Client: The target is a bacterial GNAT family N-acetyltransferase, and the site mixes hydrophobic side chains with acidic ones and exposed backbone. How can a binder cover the greasy parts without stranding polar groups that would otherwise bond to water?

The target sequence: MRIIPADINDVPKLYQLQLLAFESEAAMIGSRDVPALQETEEDARRDFANWETFKLEDDDGTLIGAIRCRQDTGFIDVGRLMIHPDYRRRGLAQKLLSEVDVLYPDAVKELYTCTKSWSNIKLYEKMGYRAYKEHREDSGLSFVYMRK

The starting design, a 67-residue minibinder: EDPVAELRERVREFEERRRRRSHFNPELLRDALLFNMRQWLRTRFGPEVATAFEEELEALARRLFGE

Predicted structure:
């Protein structure tokens, strides 16, 4: 397995993985009103240049995970962490998060997740993230923002 | 102690870690170095010192990734 930079030609496969990976989150929170399930492939392609995306491939080149980050004012914005459902519970999400830490060892990193996504919150806490604010959407969903 | 000396040492540590990750392209590493060191300078010495060292930091980045 390897973690390497993605390029624009990866967008179709990244988008399919995104839909697959975020279905379980939608089930957990009881809503599909999350950006990862509401954007189109065209939106993802257009937005790709605004992020640094790392892909995780197995030994045969199958896309099994991804994460993205970008510089924001005062912190590194981290997001779209996703693992193919059949590859979960193997520490792969932790490896993807660690890749961002290697690139930005001194910078504050920030991410957010739905407050109902307790497994995501536990993972981020294990990686050193701590909750620092919440935001309630008009839809009724609440999101917790976490930093390390 | 000497902020220039500390900055140069921290940049060397970043570069050494980068060598273990040779799949990163130089432009990404340059931008990451700049952002990371600005944050480090601000944390260690405050925002005024971080601003004052912008030229030194950019010169270091050019030497490491632009030449």
């Amino acid at each position: 397995m390897r973690i390497i930079p993605a390029d624009i030609n990866d967008v179709p496969k990244l988008y399919q993985l995104q839909l697959l990976a975020f279905e379980s989150e939608a089930a957990m929170i009881g809503s599909r009103d999350v950006p990862a399930l509401q954007e189109t492939e065209e939106d993802a392609r257009r937005d790709f240049a605004n992020w640094e995306t790392f892909k995780l491939e197995d030994d045969d080149g199958t896309l099994i995970g991804a994460i993205r980050c970008r510089q924001d004012t005062g912190f590194i914005d981290v997001g779209r962490l996703m693992i193919h459902p059949d590859y979960r519970r193997r520490g792969l999400a932790q490896k993807l998060l660690s890749e961002v830490d290697v690139l930005y060892p001194d910078a504050v990193k920030e991410l957010y997740t739905c407050t109902k996504s307790w497994s995501n919150i536990k993972l981020y806490e294990k990686m050193g993230y701590r909750a620092y604010k919440e935001h309630r959407e008009d839809s009724g969903l609440s999101f917790v923002y976490m930093r390390k | 102690e000497d902020p220039v000396a500390e900055l140069r040492e921290r940049v060397r540590e970043f570069e050494e870690r980068r060598r273990r990750r040779s799949h990163f392209n130089p432009e990404l590493l340059r931008d990451a170095l700049l952002f990371n060191m600005r944050q480090w300078l601000r944390t260690r010495f405050g925002p005024e010192v971080a601003t004052a060292f912008e030229e030194e930091l950019e010169a270091l980045a050019r030497r490491l990734f632009g030449e």

Consultant: Every structure and outcome here is computed from a predicted complex scored at its interface, and none is measured.

At the start, the binder's second helix lays L28, A32 and F35 across a patch that includes target F54, I76, L103 and Y104. Further along, binder N36, Q39 and W40 meet the target loop running from Y104 to V108, which R10, F14 and R17 also reach from the first helix. Between the helices, a binder loop brings R21, H23 and F24 up to target E99.

Client: What does R17M+L29F do to the binder?

Consultant: R17M+L29F is inferior to the start by the score. Binder R17 rests against target P105, while binder L29 only grazes target L103. The variant cannot be placed reliably on the target, so its new contacts are unknown, and neither mutation can be singled out.

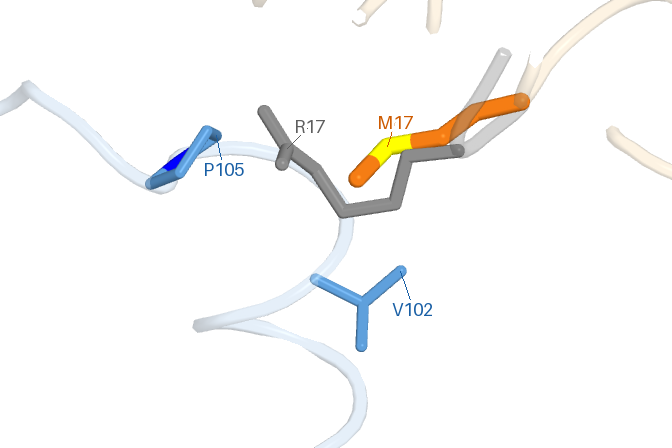
R17M overlaid on the earlier pose near target V102 and P105, with the old side chain gray, the new one orange and target residues blue. Here and below, any dashes link polar atoms that lie close in one sampled model; the text goes by what most predictions agree on, which may be fewer bonds.

Client: How about F35H, in the second helix?

Consultant: F35H is predicted to be strongly deleterious. The phenyl ring sits among target Q71, F75, I76, Y104 and A107, and with histidine no dependable binding arrangement emerges. A smaller, more polar ring probably fills this largely hydrophobic recess poorly and costs more to remove from water.

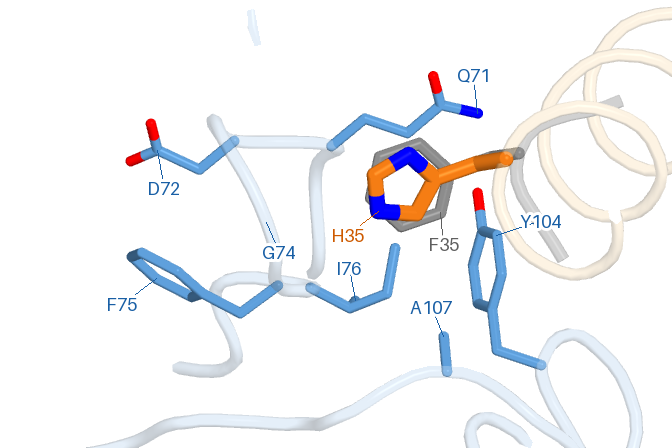
F35H on the earlier pose, among target Q71, F75, I76, Y104 and A107.

Client: And R10P+F24V?

Consultant: R10P+F24V is far inferior by the score. Binder R10 forms a salt bridge with target D106, and binder F24 covers target F54, E99 and L103. The variant's placement is uncertain. Proline removes the charge and may disturb the first helix, while valine has less reach than phenylalanine; either could be responsible.

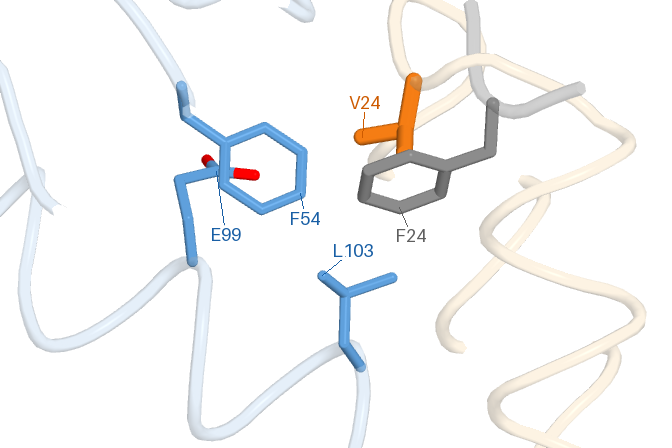
F24V beside target F54, E99 and L103.

Client: What happens with Q39W?

Consultant: The prediction for Q39W is strongly deleterious. From the second helix, the glutamine touches target A107 and hydrogen-bonds to the backbone of V108. Tryptophan yields no trustworthy complex, perhaps because its bulky, rigid ring cannot reproduce that bond in the space available.

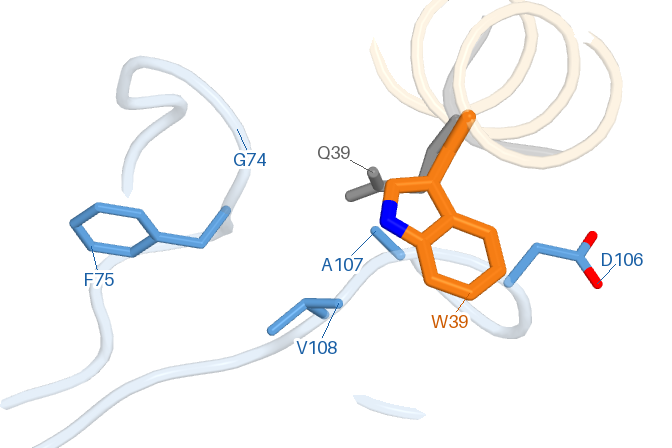
Q39W on the earlier pose, near target G74, A107 and V108.

Client: What about S22E, in the binder's loop?

Consultant: S22E is superior by the score and becomes the running best. Neither serine nor glutamate keeps a steady hold on the target here, so direct contacts do not explain it. Its neighbors gain, however: binder R21 now packs against target E99, and binder H23 touches target I4 and bonds to the backbone of I3. The loop may settle differently.

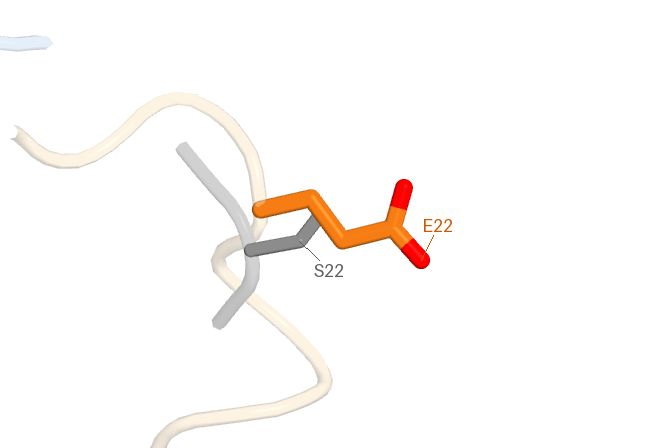
S22E, with no target residue near enough to be drawn.

Client: With S22E carried forward, how does F35V+N36H fare?

Consultant: By the score, F35V+N36H is far inferior to the running best. Besides the ring at 35, it replaces an asparagine that lies along target Y104, P105 and D106, hydrogen-bonding to the D106 side chain and the backbone of D106 and A107. No reliable pose results, and the two effects cannot be separated.

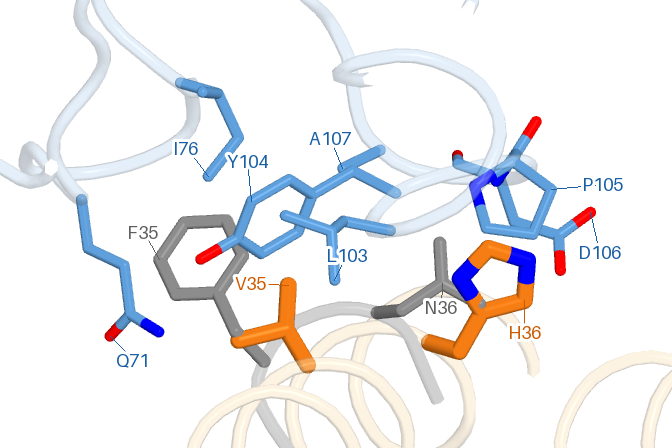
F35V+N36H on the earlier pose, with target Q71, I76, Y104, D106 and A107.

Client: And F35W?

Consultant: F35W is predicted to be highly deleterious. Tryptophan stays aromatic, yet phenylalanine's seat by target I76 and Y104 gives way to an uncertain placement. Taken with histidine, this suggests that the recess selects for size and shape, beyond aromatic character.

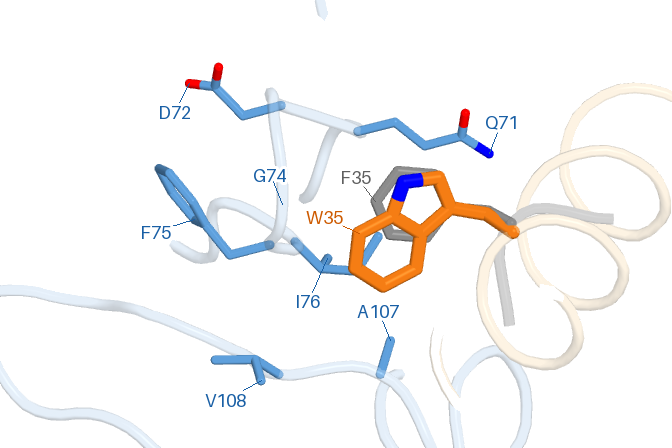
F35W on the earlier pose, among target Q71, F75, I76 and A107.

Client: What does L28P+Q39E give?

Consultant: L28P+Q39E comes out far inferior by the score. Binder L28 leans on target E52 and F54, and binder Q39 bonds to the backbone of target G74 and V108. The variant has no settled pose. Proline could distort the second helix, and glutamate loses the amide's hydrogen-bond donor while adding charge near an acidic surface. Their shares are unknown.

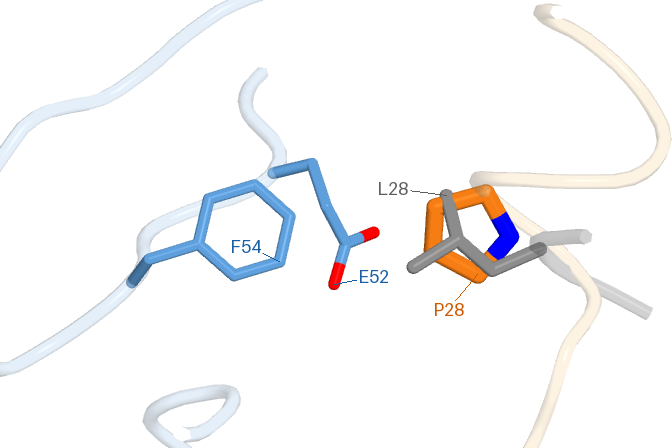
L28P on the earlier pose, next to target E52 and F54.

Client: How does A32S compare?

Consultant: A32S is predicted to be severely deleterious. The alanine's methyl nestles against target L103 and Y104, whereas the serine variant cannot be positioned with confidence. A plausible cause is a hydroxyl pressed onto a hydrophobic surface without a bonding partner.

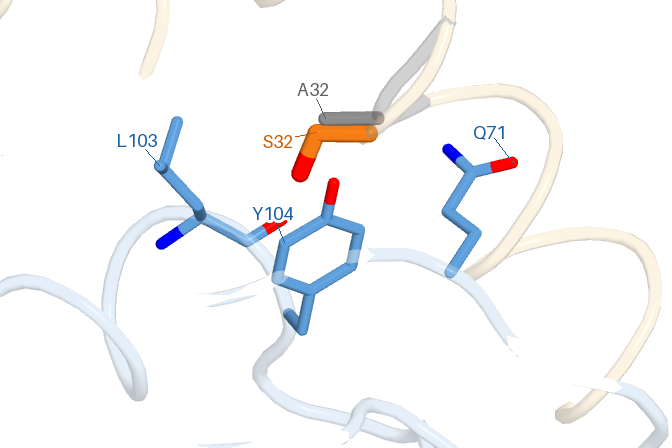
A32S on the earlier pose, by target Q71, L103 and Y104.

Client: What is the effect of F24I?

Consultant: F24I is inferior by the score. In the running best, phenylalanine spans target P5, F54 and L103, but isoleucine keeps only F54. Binder N36 also trades its bond to the target D106 side chain for one to the L103 backbone. Hydrophobicity alone seems insufficient at 24 without the ring's breadth.

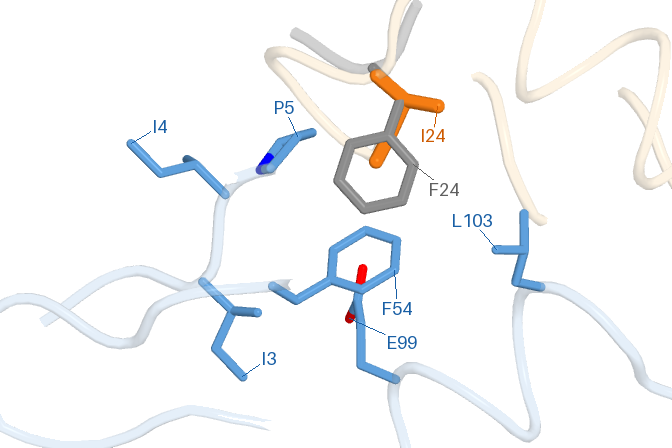
F24I with target P5, F54, E99 and L103.

Client: And A32I?

Consultant: A32I is predicted to be deleterious. Isoleucine still meets target L103 and Y104, but contacts shift elsewhere. Binder R21 moves its packing from target E99 and V102 to L103, and binder H23 loses its bond to target I3. Binder L28 picks up target P5, and binder N36 bonds to the target L103 backbone. The extra bulk apparently fits only by nudging the binder.

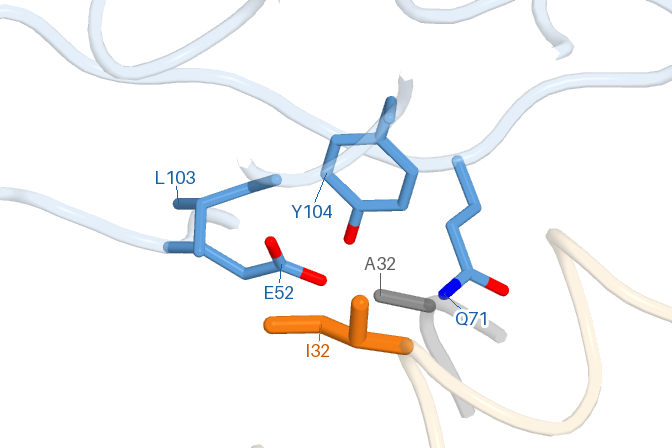
A32I near target E52, Q71, L103 and Y104.

Client: Where does R21Y+N36A stand?

Consultant: R21Y+N36A is greatly inferior by the score. It removes both the charge that pairs binder R21 with target E99 and the amide that ties binder N36 to target D106 and A107. No credible arrangement shows what replaces them, and either loss might matter.

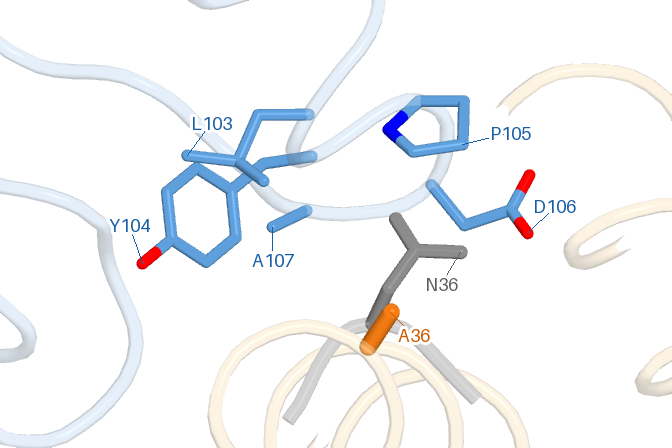
N36A beside target L103 through A107.

Client: What about R21M+N36I at the same positions?

Consultant: R21M+N36I is likewise predicted to be strongly deleterious, with its placement unresolved. Methionine resembles arginine's greasy stem and isoleucine is roughly asparagine's size, but neither can make the original polar bonds to target E99 or D106. That points to lost polar chemistry, without showing at which position.

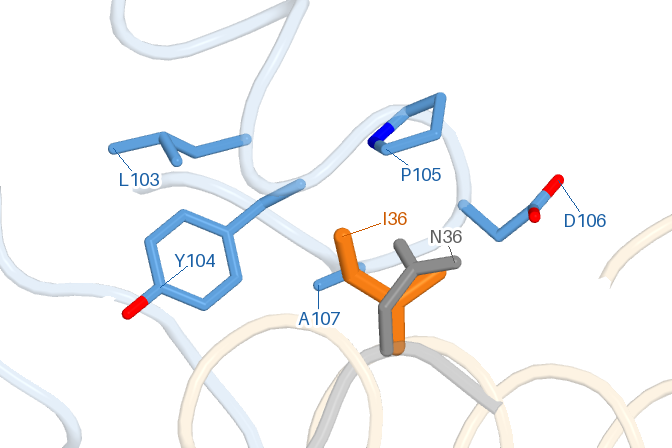
N36I on the earlier pose, along target L103 through A107.

Client: How does R10N do?

Consultant: By the score, R10N is far inferior. Arginine reaches from the first helix to target D106, while the short, neutral asparagine cannot form that salt bridge and leaves the pose in doubt. As a lone mutation, it suggests that this charge pair helps anchor the binder.

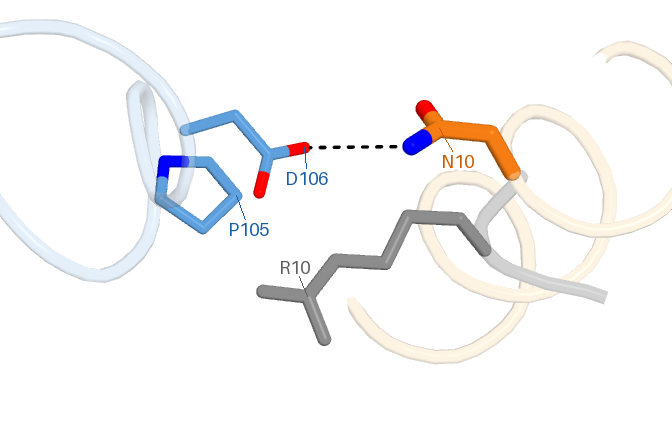
R10N with target P105 and D106.

Client: And F35M?

Consultant: F35M is predicted to be very deleterious. Methionine is hydrophobic and flexible, but gives no convincing substitute for the ring's packing among target F75, I76 and Y104. The recess appears to prefer a flat, nonpolar group of phenylalanine's dimensions.

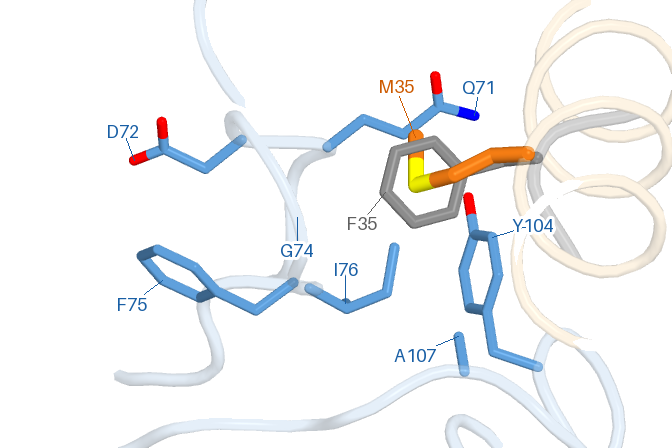
F35M on the earlier pose, among target Q71, F75, I76 and Y104.

Client: What comes of R18V+D31R?

Consultant: R18V+D31R is predicted to be beneficial, and both mutations join S22E in the running best. Binder position 18, in the first helix, has no lasting target contact before or after. In the second helix, R31 keeps the aspartate's backbone hydrogen bond with target Q71 and adds a salt bridge to target E52. Elsewhere, binder N36 exchanges its bond to the target D106 side chain for the L103 backbone, and binder R21 loses its packing on target E99. Turning a negative charge positive beside an acid is the likeliest benefit, though no variant isolates it.

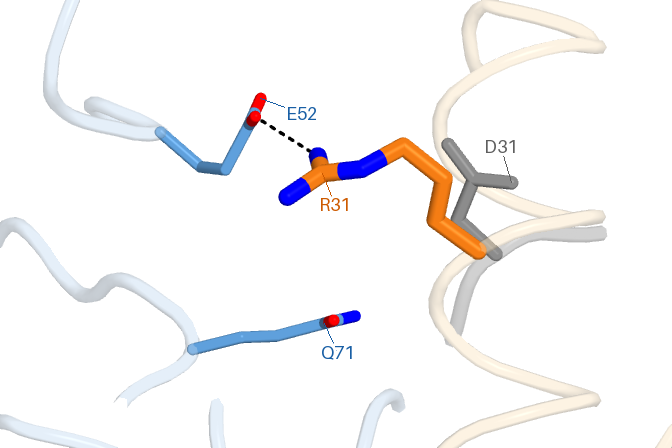
D31R with target E52 and Q71.

Client: On that background, what does N36I do alone?

Consultant: N36I is far inferior to the running best by the score. Asparagine bonds to the backbone of target L103 and D106 and lies against Y104, P105 and D106; isoleucine merely brushes L103. Binder Q39 also lets go of target A107 and V108, and binder W40 leaves target D106. The amide seems to hold this whole stretch of helix against the target loop.

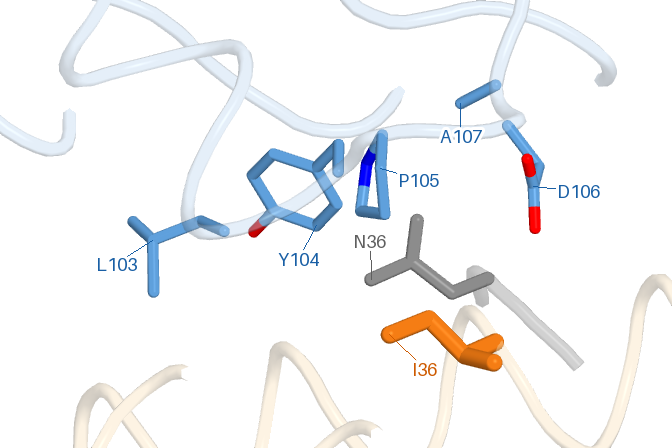
N36I facing target L103 through A107.

Client: And H23S, in the binder's loop?

Consultant: H23S is superior by the score and is kept in the running best. By this stage the histidine only skims target P5. Serine packs against target I3 and E99, hydrogen-bonding to the I3 backbone and to E99. Binder F24 gains target V102, although binder N36 loses its bond to the target D106 backbone. The small hydroxyl probably tucks in where the ring fits less well.

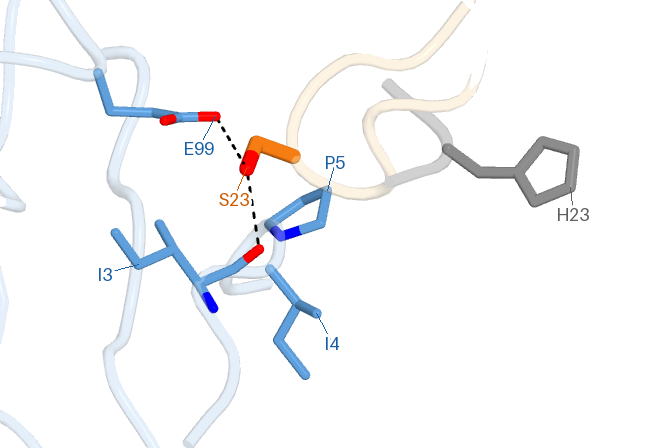
H23S near target I3, I4, P5 and E99, with the old binder laid onto the new pose.

Client: Which design is best overall?

Consultant: The variant carrying R18V+S22E+H23S+D31R, which is far superior to the start by the score. Its interface is confidently predicted, and in it binder E22 forms a salt bridge with target R2 and touches I4.

Its sequence: EDPVAELRERVREFEERVRRRESFNPELLRRALLFNMRQWLRTRFGPEVATAFEEELEALARRLFGE

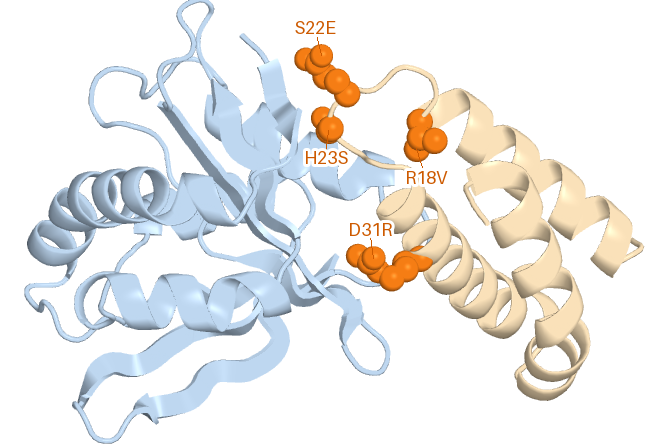
The whole final complex, with the target pale blue, the binder pale orange and side chains that differ from the start as orange spheres.

Client: So what does this target want from a binder?

Consultant: The predictions favor a closely fitted hydrophobic center: binder F35 in the recess by target I76 and Y104, a small, nonpolar A32 against target L103 and Y104, and a broad F24 over target F54 and L103. Binder L28 shares that patch, though it is never varied alone.

Around the center, they favor polar side chains that bond to exposed target backbone, namely asparagine at binder position 36, glutamine at 39 and serine at 23. They also favor complementary charges, most clearly binder R10 opposite target D106. Binder R21 and R31 pair with target E99 and E52, with support only from double mutations, and binder E22 meets target R2 in the final model.

They disfavor histidine, tryptophan or methionine at binder position 35, a hydroxyl or extra bulk at 32, a branched replacement for the ring at 24, and tryptophan at 39. Both variants with proline in a helix fare badly, although each carries another mutation. Losing the charge at 10 or the amide at 36 is predicted to be very costly, even with every hydrophobic residue of the center retained.